How can a small protein grip a helical surface where greasy side chains and glycines lie among charged and polar groups? That is the problem posed by this site on the MI domain of Arabidopsis thaliana eukaryotic translation initiation factor 4G.

Target sequence: QLENLSLSAIKEYYSARDENEIGMCMKDMNSPAYHPTMISLWVTDSFERKDKERDLLAKLLVNLVKSADNALNEVQLVKGFESVLKTLEDAVNDAPKAAEFLGRIFGKSVTEKVVTLTEIGRLIQ

Starting 84-residue minibinder: MDMEEVKKQIKALVEFSPKLSIEFYLDTFETFTEEQKREIFEALKIFYRLKNTDLIKAKVVYHTLKYVFKQYKADYLKDILEEN

Every structure and outcome here comes from computation, not measurement. Each mutant is compared with the parent sequence, meaning the best design so far. Changes are always in the binder, and residues numbered 85 or higher belong to the target.

We begin with E to Y at position 39, V to M at position 60 and H to Y at position 63. On binder helix 3, E39 touches target L117 and hydrogen-bonds to T118. On helix 4, V60 sits among A99, L102, F106 and I124, while H63 meets E100 and G103. Once these changes are made, the predicted interaction is strengthened, and this mutant becomes the parent sequence. Y39 keeps L117 without the hydrogen bond, M60 adds G103, and Y63 retains both neighbors. Extra nonpolar surface may help, but no single change can take credit.

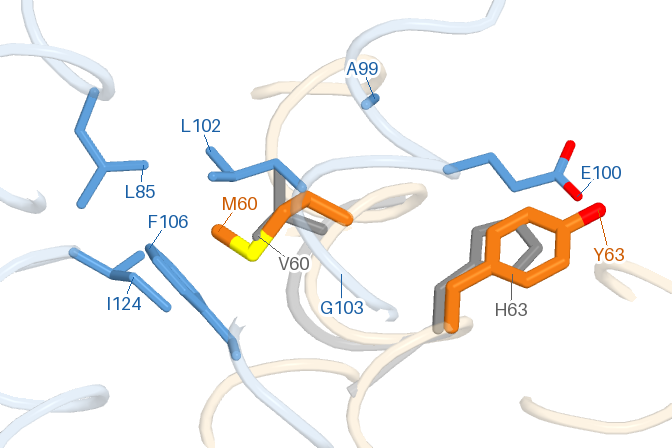
V to M at position 60 and H to Y at position 63 near A99, G103 and F106, with old side chains gray, new ones orange and target residues blue. These views use one predicted model apiece and draw its polar contacts as dashes; the text follows the consensus of the predictions, so the two can differ.

Next come I to E at position 22 and T to V at position 64. I22, on helix 2, has no lasting target contact; T64, on helix 4, touches G103 and F106 and hydrogen-bonds to the G103 backbone. In simulations, this mutant binds about as favorably as the parent sequence, which stays. E22 remains unengaged, and V64 keeps both neighbors without the hydrogen bond, so a similar branched shape may suffice.

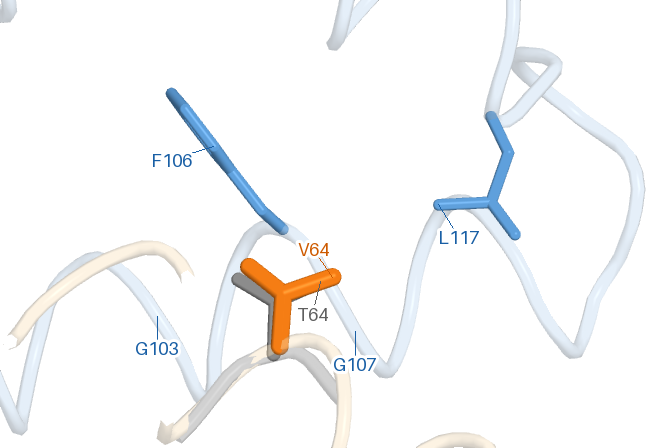
T to V at position 64, beside target G103 and F106.

Now take Y to R at position 63 and T to N at position 64, where the old residues cover target E100, G103 and F106. This mutant should bind far less tightly than the parent sequence. R63 trades G103 for R104, and N64 keeps the backbone hydrogen bond but loses F106. Poorer nonpolar packing is a plausible cause.

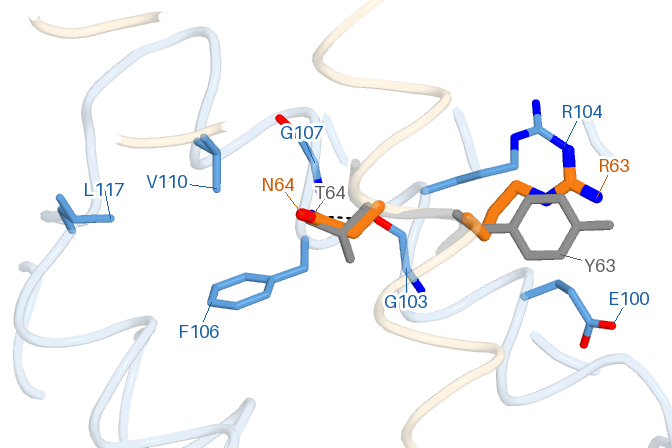
Y to R at position 63 and T to N at position 64, near target E100, G103, R104 and F106.

Another mutant pairs I to Q at position 46 with Y to R at position 63. I46, on helix 3, rests against target G121, and Y63 against E100 and G103. The pair seems to diminish predicted affinity sharply. Q46 moves to I124, and R63 forms a salt bridge with E100. Both mutants carrying R63 fare badly, which casts suspicion on arginine, although each also puts a polar amide at a packing position.

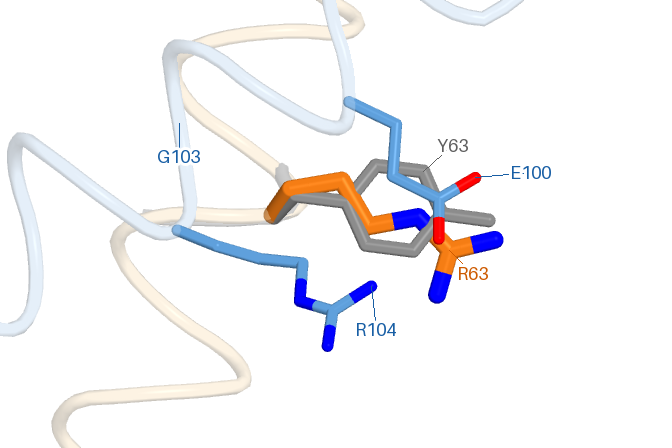
Y to R at position 63, with target E100, G103 and R104.

Consider M to V at position 60 and Y to H at position 63. M60 touches target A99, L102, G103, F106 and I124, and Y63 touches E100 and G103. The computed verdict is a likely tighter binder, which becomes the parent sequence. V60 gives up G103, H63 keeps both neighbors, binder K57 and V61 regain I124, and R49 hydrogen-bonds to Q125. Smaller side chains may let the helices seat better. Only Y39 now differs from the start, so that tyrosine accounts for the net predicted gain.

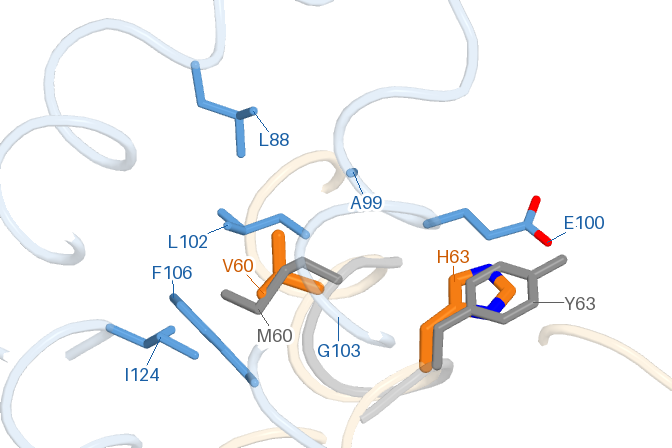
M to V at position 60 and Y to H at position 63, near target A99, E100, F106 and I124.

Along helix 4, we examine K to T at position 59 and Y to V at position 67. K59 touches target A99, while Y67 spans G107, K108 and T111. With both changes made, the modelled interaction is essentially preserved, and the parent sequence stays. T59 still meets A99, but V67 reaches only G107, suggesting that the ring's wider reach adds little.

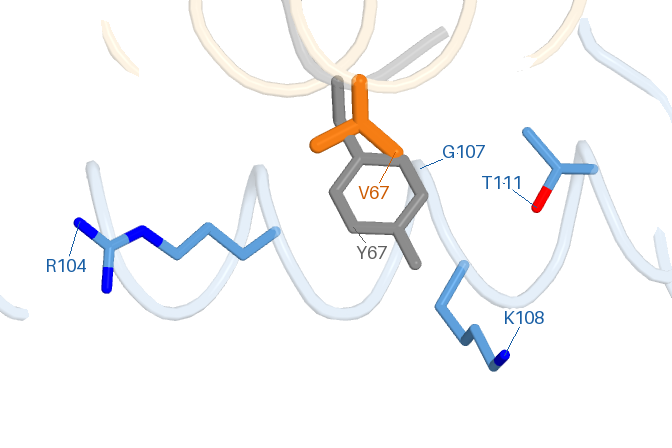
Y to V at position 67, facing target G107, K108 and T111.

A related mutant combines L to Y at position 50 with K to T at position 59 and Y to V at position 67. L50, on helix 3, only grazes target I124; the others start as just described. In simulations, it binds about as favorably as the parent sequence and is not kept. Y50 meets Q125, T59 adds E100, and V67 holds G107. These gains may be offset as binder Y39 leaves L117 and V60 leaves L102.

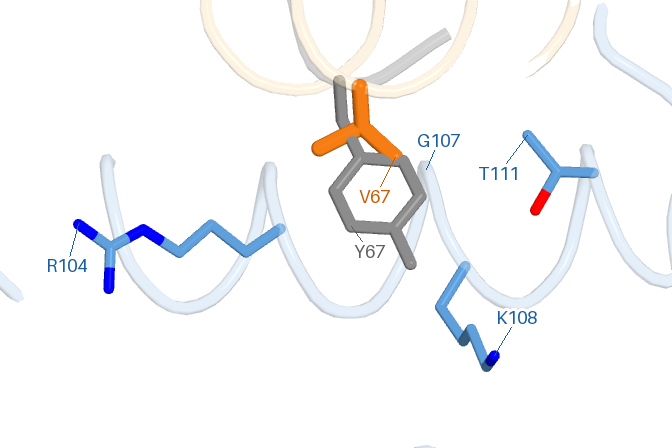
Y to V at position 67, near target R104 and G107.

Now make I to N at position 56, H to K at position 63 and Y to M at position 67. On helix 4, I56 lies against target L88, E89 and V92, H63 against E100 and G103, and Y67 against G107, K108 and T111. This mutant should bind slightly less tightly than the parent sequence. N56 hydrogen-bonds to E89, K63 and M67 both reach R104, and M67 misses T111. The new hydrogen bond may not repay the loss of a greasy side chain beside L88 and V92.

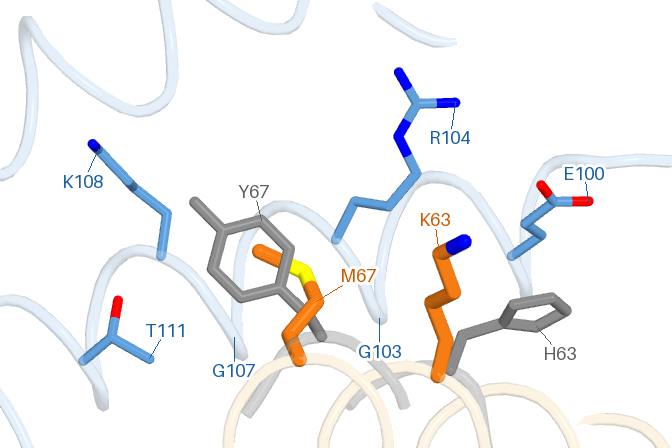
H to K at position 63 and Y to M at position 67, with target E100, R104 and G107.

The next changes are V to A at position 61, Y to V at position 67 and Y to W at position 72, all on helix 4. V61 touches target I124, Y67 spans G107, K108 and T111, and Y72 touches T111. Together they seem to enhance predicted affinity slightly, giving a new parent sequence. A61 retains I124, V67 meets R104 and G107, and W72 only brushes V110, T111 and L117. These contacts do not explain the gain.

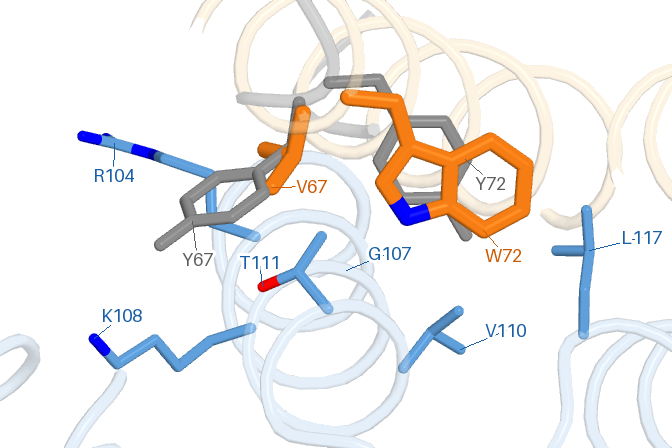
Y to V at position 67 and Y to W at position 72, near target G107, V110, T111 and L117.

Take E to D at position 23, V to Y at position 67 and A to E at position 74. Of the old residues, only V67 steadily touches the target, at R104 and G107. The prediction is a binder likely on par with the parent sequence, which stays. D23 and E74 remain unengaged, while Y67 adds K108 and T111. Again, size at position 67 appears to matter little.

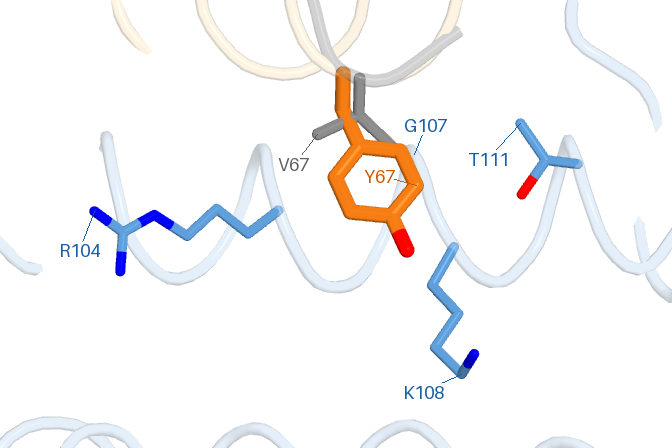
V to Y at position 67, beside target R104, G107, K108 and T111.

We turn to I to M at position 40 and K to F at position 57. I40, on helix 3, skims target L117, and K57, on helix 4, leans on I124. After these changes, the predicted interaction is about the same, so neither is kept. M40 settles against L117, and F57 adds L85 and L88. Binder V60 loses I124, however, so packing may be redistributed rather than improved.

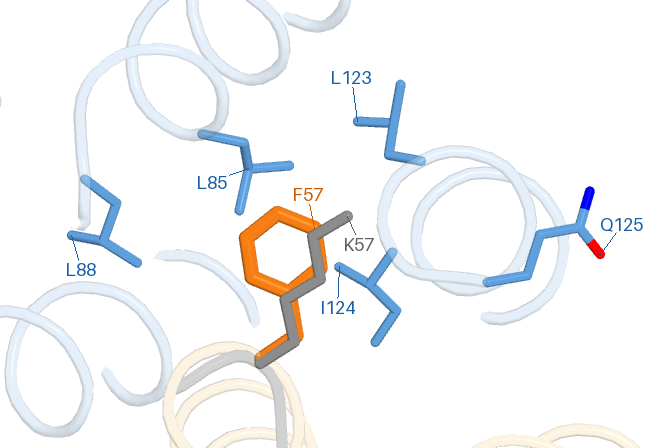
K to F at position 57, among target L85, L88 and I124.

Next are V to H at position 68 and W to D at position 72. V68, on helix 4, sits against target V110 and T111, which W72 lightly touches along with L117. In simulations, this mutant binds far less favorably than the parent sequence. H68 keeps V110 and hydrogen-bonds to T111, D72 makes no lasting contact, and binder A43 loses L117. Polar groups probably suit this largely nonpolar patch poorly.

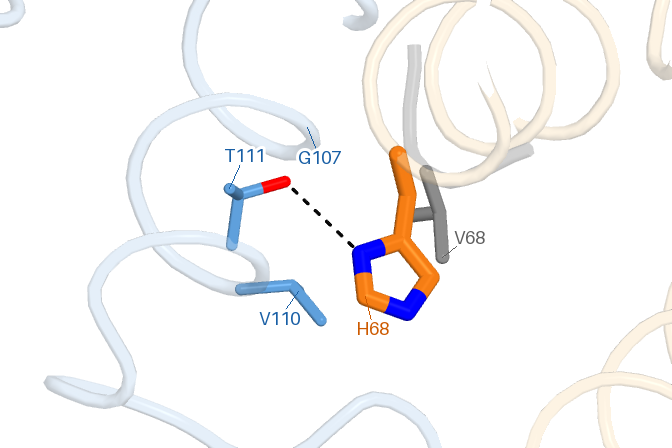
V to H at position 68, with target G107, V110 and T111.

Consider R to Y at position 49 and K to F at position 59. R49, on helix 3, has only a glancing contact with target Q125, and K59 lies against A99. This mutant should bind much less tightly than the parent sequence. Y49 finds no steady partner, F59 scarcely reaches A99, and binder Y39 and I46 lose L117 and Q125, respectively. The rings may disturb how helix 3 sits, though neither can be blamed alone.

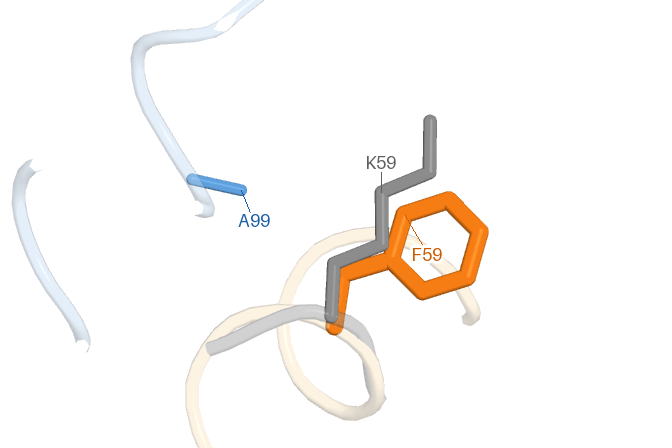
K to F at position 59, beside target A99.

Another mutant carries V to Y at position 67, V to R at position 68 and W to Y at position 72. V67 meets target R104 and G107, V68 meets V110 and T111, and W72 grazes the latter patch. The changes seem to diminish predicted affinity. Y67 touches G107 and K108, R68 hardly engages, Y72 has no steady contact, and binder T64 loses its hydrogen bond. Since earlier parent sequences carry both tyrosines, the long, charged R68 is the likeliest cause.

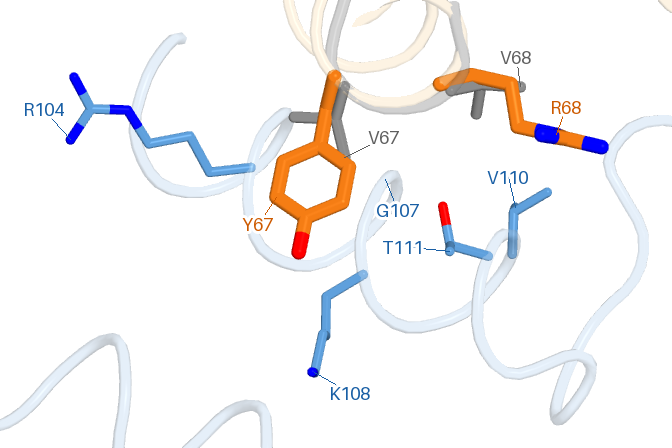
V to Y at position 67 and V to R at position 68, near target G107, K108, V110 and T111.

Now take I to D at position 40, K to W at position 57 and W to L at position 72. I40 and W72 both skim target L117, and K57 touches I124. The computed result is a binder likely far looser than the parent sequence. W57 adds L85, but D40 and L72 lack steady contacts, and binder Y39, A43 and I46 lose their hold on L117 or G121. A carboxylate near the greasy L117 may displace helix 3.

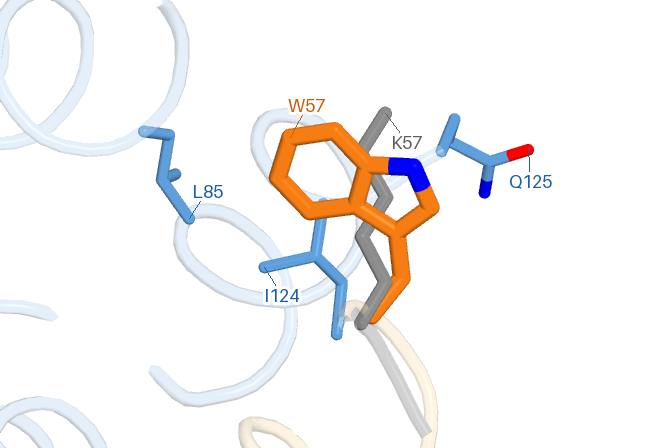
K to W at position 57, with target L85, I124 and Q125.

The best design overall therefore carries Y39, A61, V67 and W72. It is predicted to bind far better than the start, with a confidently modelled interface.

Its sequence: MDMEEVKKQIKALVEFSPKLSIEFYLDTFETFTEEQKRYIFEALKIFYRLKNTDLIKAKVAYHTLKVVFKQWKADYLKDILEEN

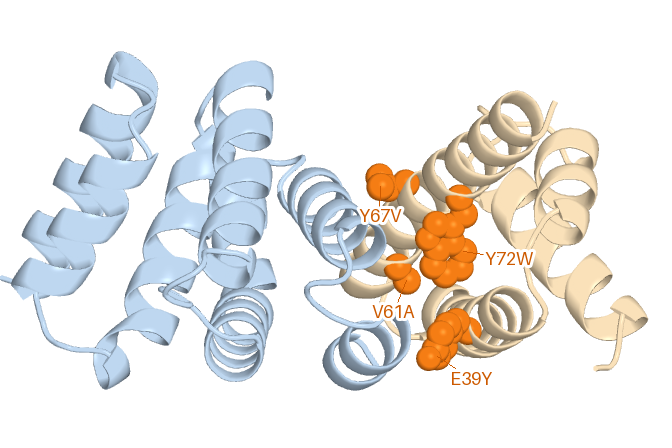
The whole complex, with the target pale blue, the binder pale orange and side chains that differ from the start as orange spheres.

For this target, the predictions favor a mostly nonpolar face across binder helices 3 and 4. On helix 3, Y39 and A43 cover target L117, with tyrosine preferred to glutamate, and I46 covers G121. On helix 4, the favored set is aliphatic I56 against L88 and V92, compact V60 against L102, F106 and I124, H63 and a small branched residue at position 64 over G103, and V68 against V110 and T111. Position 67 accepts valine or tyrosine.

The cautions all come from combined changes, but the predictions argue against charged or polar replacements at positions 40, 46 and 68, arginine at 63, asparagine at 64, aspartate at 72, and paired aromatic rings at 49 and 59. In these models, a new hydrogen bond or salt bridge does not make up for lost packing.